Designing a minibinder for a Tim44 domain protein

The target is a Tim44 domain-containing protein from an unclassified Mesorhizobium, possibly just one domain of it. The site spans several strands, nearby loops and part of a helix.

Target sequence: MEHPEDSPLDALREIDTQFDLTEFLHGAKIAYEAVLRAYAESDIQTLRRLVGPEVLDVFKRDVAGRRDREEMLQLTFIGTREAKVVDAAVEGGTAEIVVRYVSEVVSVTRSADNAIIADDPLQVTEVIDSWTFACHIPSMRRNWMLIATEGE

Starting binder, 69 residues: DDFYDLFSRFEFLLNSKHDEEFARILRVFARHFNEYVEEEDEDGGSEEVYEFFYRRLRELYDLFLEVLQ

Co-folded model of the target and the binder:
Amino acid sequence: MEHPEDSPLDALREIDTQFDLTEFLHGAKIAYEAVLRAYAESDIQTLRRLVGPEVLDVFKRDVAGRRDREEMLQLTFIGTREAKVVDAAVEGGTAEIVVRYVSEVVSVTRSADNAIIADDPLQVTEVIDSWTFACHIPSMRRNWMLIATEGE
Amino acid sequence: DDFYDLFSRFEFLLNSKHDEEFARILRVFARHFNEYVEEEDEDGGSEEVYEFFYRRLRELYDLFLEVLQ
Repeated sequence: MEHPEDSPLDALREIDTQFDLTEFLHGAKIAYEAVLRAYAESDIQTLRRLVGPEVLDVFKRDVAGRRDREEMLQLTFIGTREAKVVDAAVEGGTAEIVVRYVSEVVSVTRSADNAIIADDPLQVTEVIDSWTFACHIPSMRRNWMLIATEGE
Repeated sequence: DDFYDLFSRFEFLLNSKHDEEFARILRVFARHFNEYVEEEDEDGGSEEVYEFFYRRLRELYDLFLEVLQ
């Protein structure tokens, strides 16, 4: 392997020679922060616009559980240290890319009384996630959908 | 203007309180901000970049003030 990120992308580039990895990762970083903020804010309307139906169902369950416990998640996204492609595949007219993110956040969980009941507001937390994006060929320029998330 | 004013207030208050944990948070924030501005490679960033980071900085500052109590 000459370059880890380039090996997974070979099949994609054969199908679309205009695929721009830098542009894709730029959008992936923006999407990552937007989804995390909407998730923390329990903003289902924004999540519906940003994620695929299976991911949305998982997030809706998490948000409902948080509401049932009368808890609020306050997350400040400081920045993404790394976002890189770790896998990609093309099957049956569908392209998939897996992006691994390493990010830094500060988060706390609060009760209905606004008291901090979990997490440490004095710590930067490193969050490592692998997210799978998919689209139908030939729409690979603009129509990537987040179809799976996995935390480490 | 509002961004640098807030950053300066945060920094001065941290120094006067000797709060090393929030000082580390601010250093991590500053690293991400500076890296983002370097990608723009222009006159220190656009208004959009400053507004984007001002919101994050305000959240951290407000949390710091709360913890001081």

Nothing here rests on measurement: every structure and outcome is a prediction. Residues belong to the binder unless marked as the target's.

Trial 1. Q: R55→E replaces an arginine near target R37. R56→V replaces one that salt-bridges target E33 and hydrogen-bonds to the backbone of target F77 and I78. Does this variant hold the target more tightly? A: Seemingly yes, in the model, and both mutations enter the current lead. E55 has no steady contact and V56 only grazes the target. Relief of repulsion from target R37 may outweigh the lost bonds.

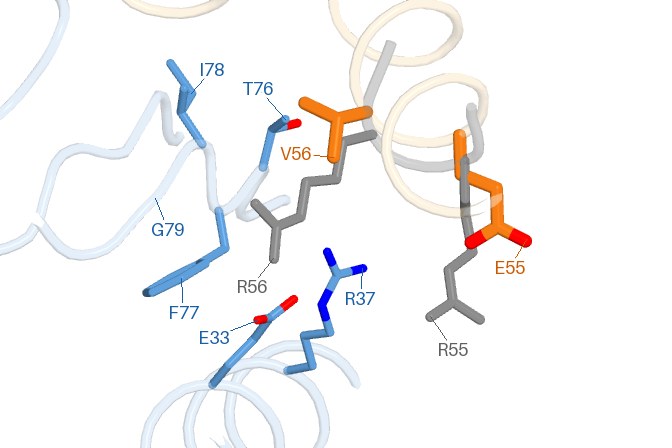
R56→V and R55→E near target E33, R37 and T76 to G79, with old side chains gray, new ones orange and target residues blue. Each close-up shows one of several predicted models, with close polar atoms joined by dashes; the text follows the consensus of the predictions, so the two can differ.

Trial 2. Q: E21→I and I25→Y alter contacts with target L122, R31→E changes the salt-bridge partner of target E104, and V56→M enlarges a marginal contact. Would this bind less well than the current lead? A: Yes, less well, by prediction. Y25 reaches target V106 and M56 meets target I78, but F22 leaves target L122. E31 pairs with target R81 while sitting near target E104, a possible source of repulsion.

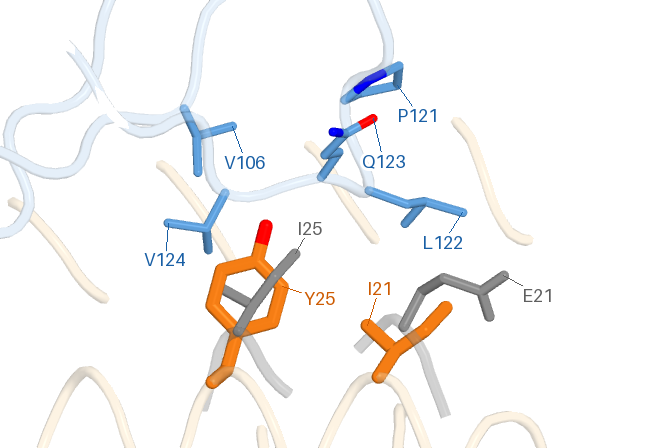
I25→Y and E21→I beside target V106 and P121 to V124.

Trial 3. Q: F12 has no steady contact, I25 rests on target L122 and V124, H32 on target I78 to R81, and F52 on target E33. Should F12→A, I25→A, H32→Y and F52→E keep, gain or lose binding? A: They are likely to lose a great deal, and no reliable pose emerges. Putting E52 near the acidic target E33 might contribute.

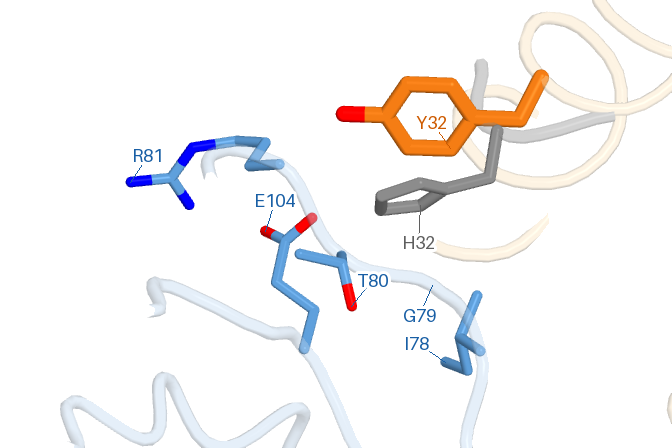
H32→Y, laid onto the earlier pose, with target I78 to R81 and E104.

Trial 4. Q: V28 touches target I78, E104 and V124, and H32 hydrogen-bonds to target E104. Would I regret ordering V28→R with H32→Y? A: Probably; predicted binding gets much worse. Y32 keeps the hydrogen bond. R28 bridges to target E104 but lies near target R81, and R31 loses its own bridge, suggesting that the arginines compete.

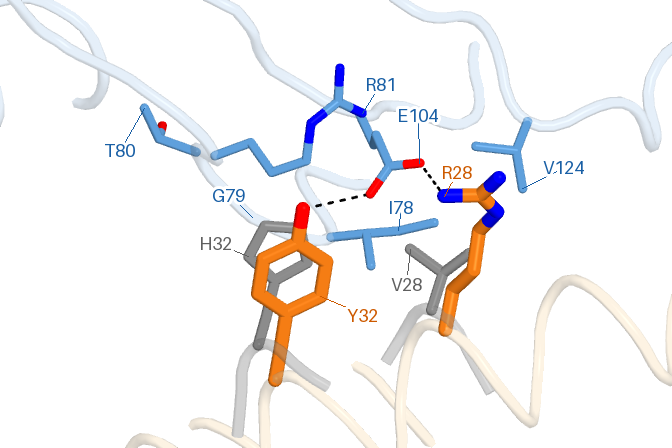
H32→Y and V28→R among target I78 to R81, E104 and V124.

Trial 5. Q: R31 pairs with target E104, F53 brushes target I78, E59 hydrogen-bonds to target T76, and L63 meets target P121. Are R31→Y, F53→Y, E59→P and L63→M together neutral for binding? A: No, they are predicted to be highly detrimental. The model finds no trustworthy pose. Proline may disrupt the third helix, and tyrosine cannot replace the R31 salt bridge.

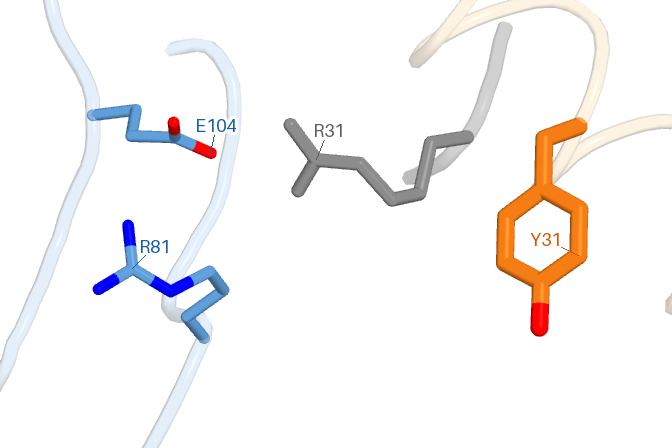
R31→Y, laid onto the earlier pose, with target R81 and E104.

Trial 6. Q: I25→R, H32→Y, F52→L and F53→T change residues touching, respectively, target L122 and V124, I78 to R81, E33 and, faintly, I78. How is the bound state affected? A: It is greatly destabilised in the model. The binder shifts, R25 pairs with target D120, and L52 and T53 make no lasting contact. Both V28 and residue 32 leave target I78, and that lost packing is a plausible cost.

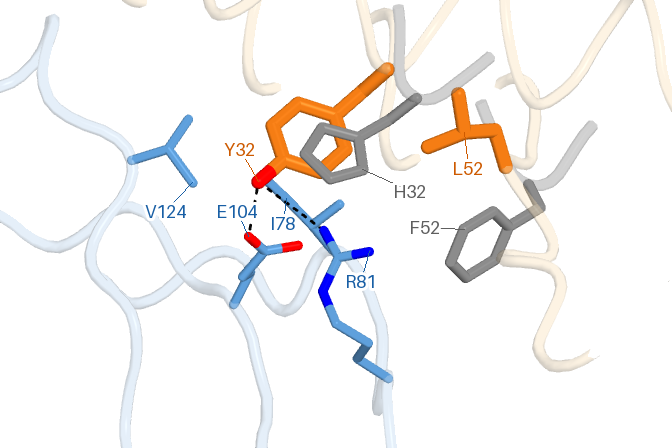
H32→Y and F52→L, with the old binder laid onto the new pose, near target I78, R81, E104 and V124.

Trial 7. Q: I25 lies on target L122 and V124, H32 covers target I78 to R81, V56 scarcely reaches the target, and F64 has no steady contact. Do I25→A, H32→Y, V56→K and F64→Y tighten the grip? A: Seemingly yes, by prediction, and all four join the current lead. In a shifted pose, Y32 hydrogen-bonds to target E33 and K56 salt-bridges it. A25 touches target V124, while Y64 skims target L122. I25→A and H32→Y also appear in trial 3, so their companions seem to matter.

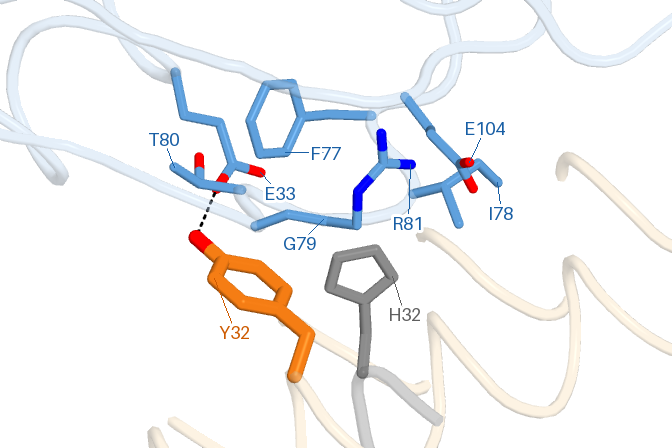
H32→Y with target E33, F77 to R81 and E104.

Trial 8. Q: F22 now sits against target V106 and L122 to V124. Would F22→A bind less well than the current lead? A: No, it is predicted to bind better, and it is carried forward. A22 hardly touches target L122, and E21 and R24 lose contacts, but R31 regains target E104 and Y32 settles onto target I78 and T80. Removing the ring may let the second helix seat better.

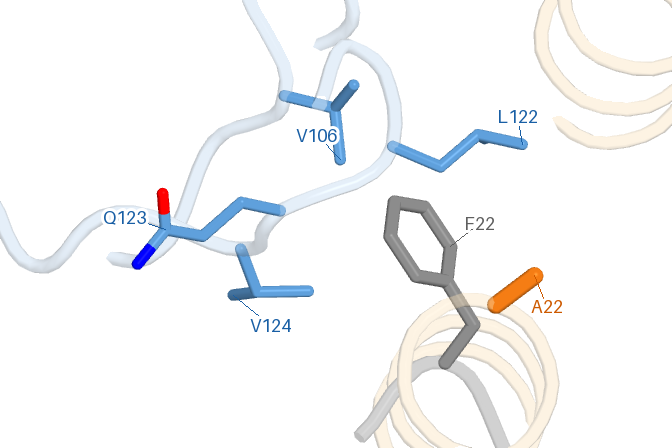
F22→A beside target V106 and L122 to V124.

Trial 9. Q: Y32 and E59 hydrogen-bond to target E104 and T76, while K56 and E66 salt-bridge target E33 and R110. Are Y32→F, K56→R, E59→L and E66→D expected to keep, gain or lose binding? A: They are likely to lose heavily. The ring packing and both bridges survive, but those two hydrogen bonds vanish and the shorter D66 misses target I116. Any of these losses could matter.

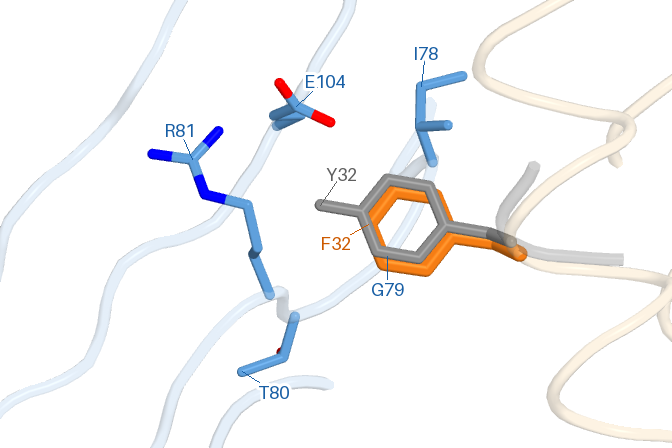
Y32→F against target I78 to R81 and E104.

Trial 10. Q: V28 leans on target V124, and E59 bonds to target T76. Is V28→R with E59→Q an order I'd regret? A: Probably; modelled binding falls sharply. Q59 only brushes the target strand. R28 again takes target E104 at the expense of R31, so the new bridge seems merely to displace an existing one.

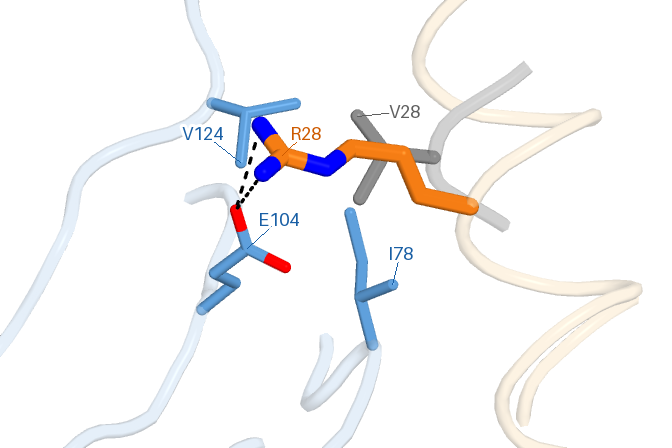
V28→R near target I78, E104 and V124.

Trial 11. Q: R24 makes only glancing contact with target V124. Is R24→L a neutral change? A: No, the prediction is strongly detrimental. L24 has no steady contact, and the distant E66 slips off target I116. The contacts do not explain so large a loss.

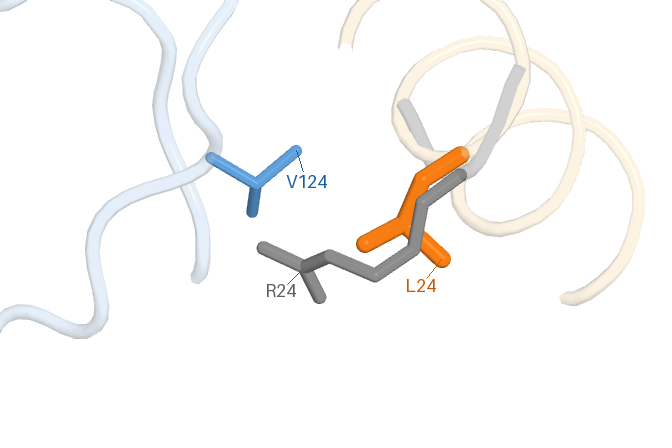
R24→L near target V124.

Trial 12. Q: Y50 has no steady contact, and E59 hydrogen-bonds to target T76. What do Y50→D and E59→Q do to the bound state? A: It is predicted to be destabilised. D50 stays clear of the target and Q59 keeps the bond, while F29 gains target I78 and E66 loses target I116. The lost charge at 59 or a less stable helix around D50 could be responsible.

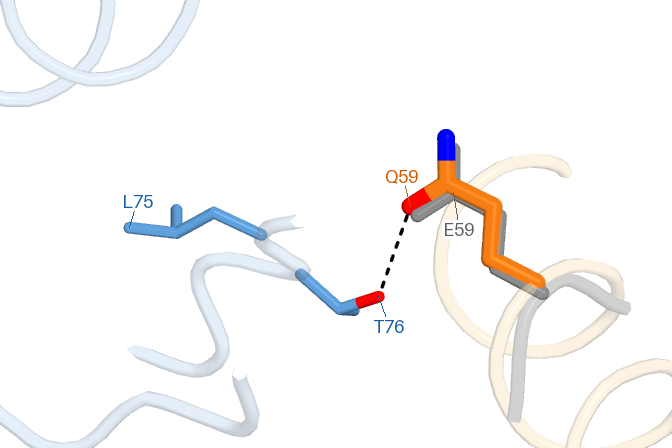
E59→Q beside target L75 and T76.

Trial 13. Q: Y32 spreads across target I78 to R81 and hydrogen-bonds to target E104. Does Y32→N hold on more tightly? A: Seemingly not; the predicted grip loosens drastically, leaving no dependable pose. Asparagine can hydrogen-bond, but probably lacks the reach and flat surface needed to cover this strand.

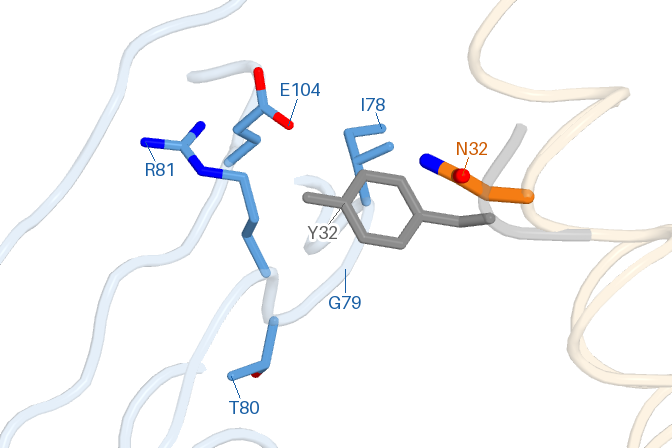
Y32→N, laid onto the earlier pose, with target I78 to R81 and E104.

Trial 14. Q: V28 contacts target V124, and F52 grazes target E33. Would V28→R with F52→R bind less well than the current lead? A: Yes, far less well, in the model. R28 again displaces R31 from target E104, and Y32 loses some packing. R28 and R52 approach target R81 and R37, respectively, so repulsion probably adds to the damage.

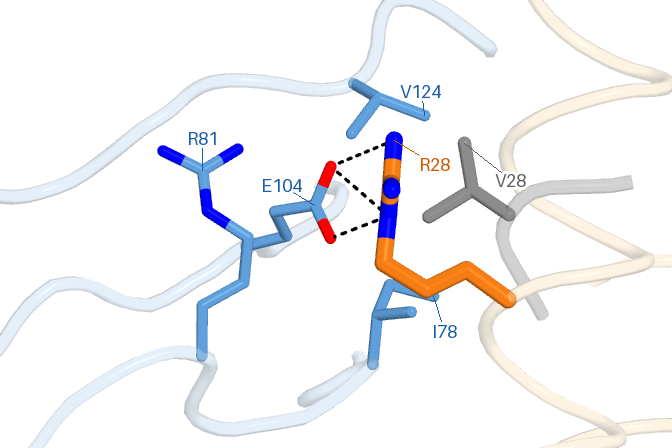
V28→R among target I78, R81, E104 and V124.

Trial 15. Q: R24 just reaches target V124. Is R24→E expected to keep, gain or lose binding? A: It is likely to lose a lot. E24 has no lasting contact, and E66 again leaves target I116. Since leucine also fares badly, the positive charge may help at a distance, perhaps by attracting target E104, though the contacts leave this unsettled.

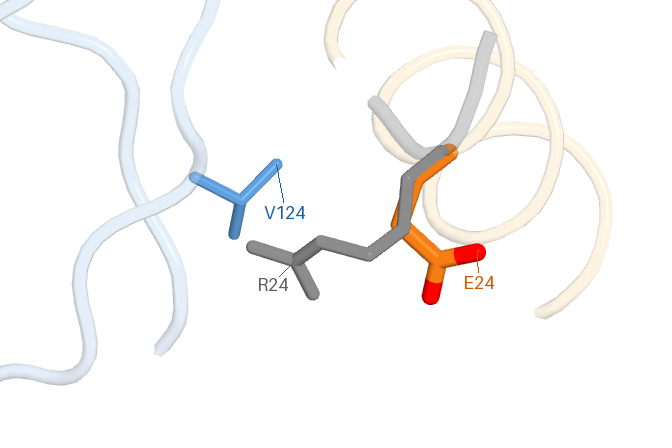
R24→E near target V124.

Trial 16. Q: D1 has no steady contact, and F29 lightly touches target I78. Would I regret ordering D1→M with F29→L? A: Not really; predicted binding is about the same, and the current lead stays. M1 remains free, while L29 nestles against target I78. This and a few other added contacts apparently bring no net benefit.

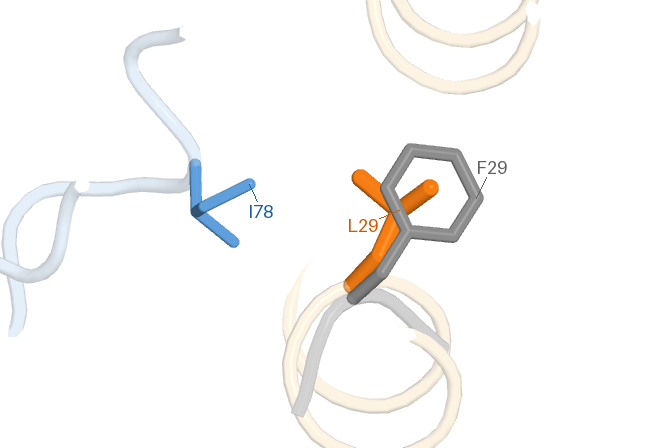
F29→L beside target I78.

The best design is the one from trial 8, carrying F22→A, I25→A, H32→Y, R55→E, R56→K (by way of valine) and F64→Y. It is predicted to bind far better than the start, with a confidently modelled interface.

Final sequence: DDFYDLFSRFEFLLNSKHDEEAARALRVFARYFNEYVEEEDEDGGSEEVYEFFYEKLRELYDLYLEVLQ

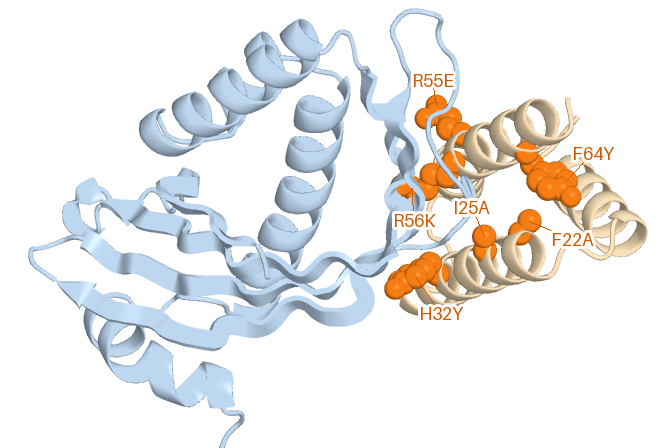
The final complex, with the target pale blue, the binder pale orange and side chains that differ from the start as orange spheres.

For this target, the predictions favor an aromatic side chain with a hydrogen-bonding group at 32, where tyrosine covers target I78 to R81 and bonds to target E104. They favor a small residue at 22, a compact nonpolar one at 28, and arginine at 24 despite its sparse contacts.

The best model also has matched charges: R31 with target E104, K56 with target E33, and E66 with target R110. E59 bonds to target T76, while L60, L63, Y64 and V67 cover the largely nonpolar surface of target I78, V106, V108, P121 and L122.

The predictions argue against asparagine at 32, phenylalanine at 22 in this pose, and leucine or glutamate at 24. Arginine at 28, positive charges near target R37 and replacements for E59 also look unfavorable, although these are only seen alongside other mutations.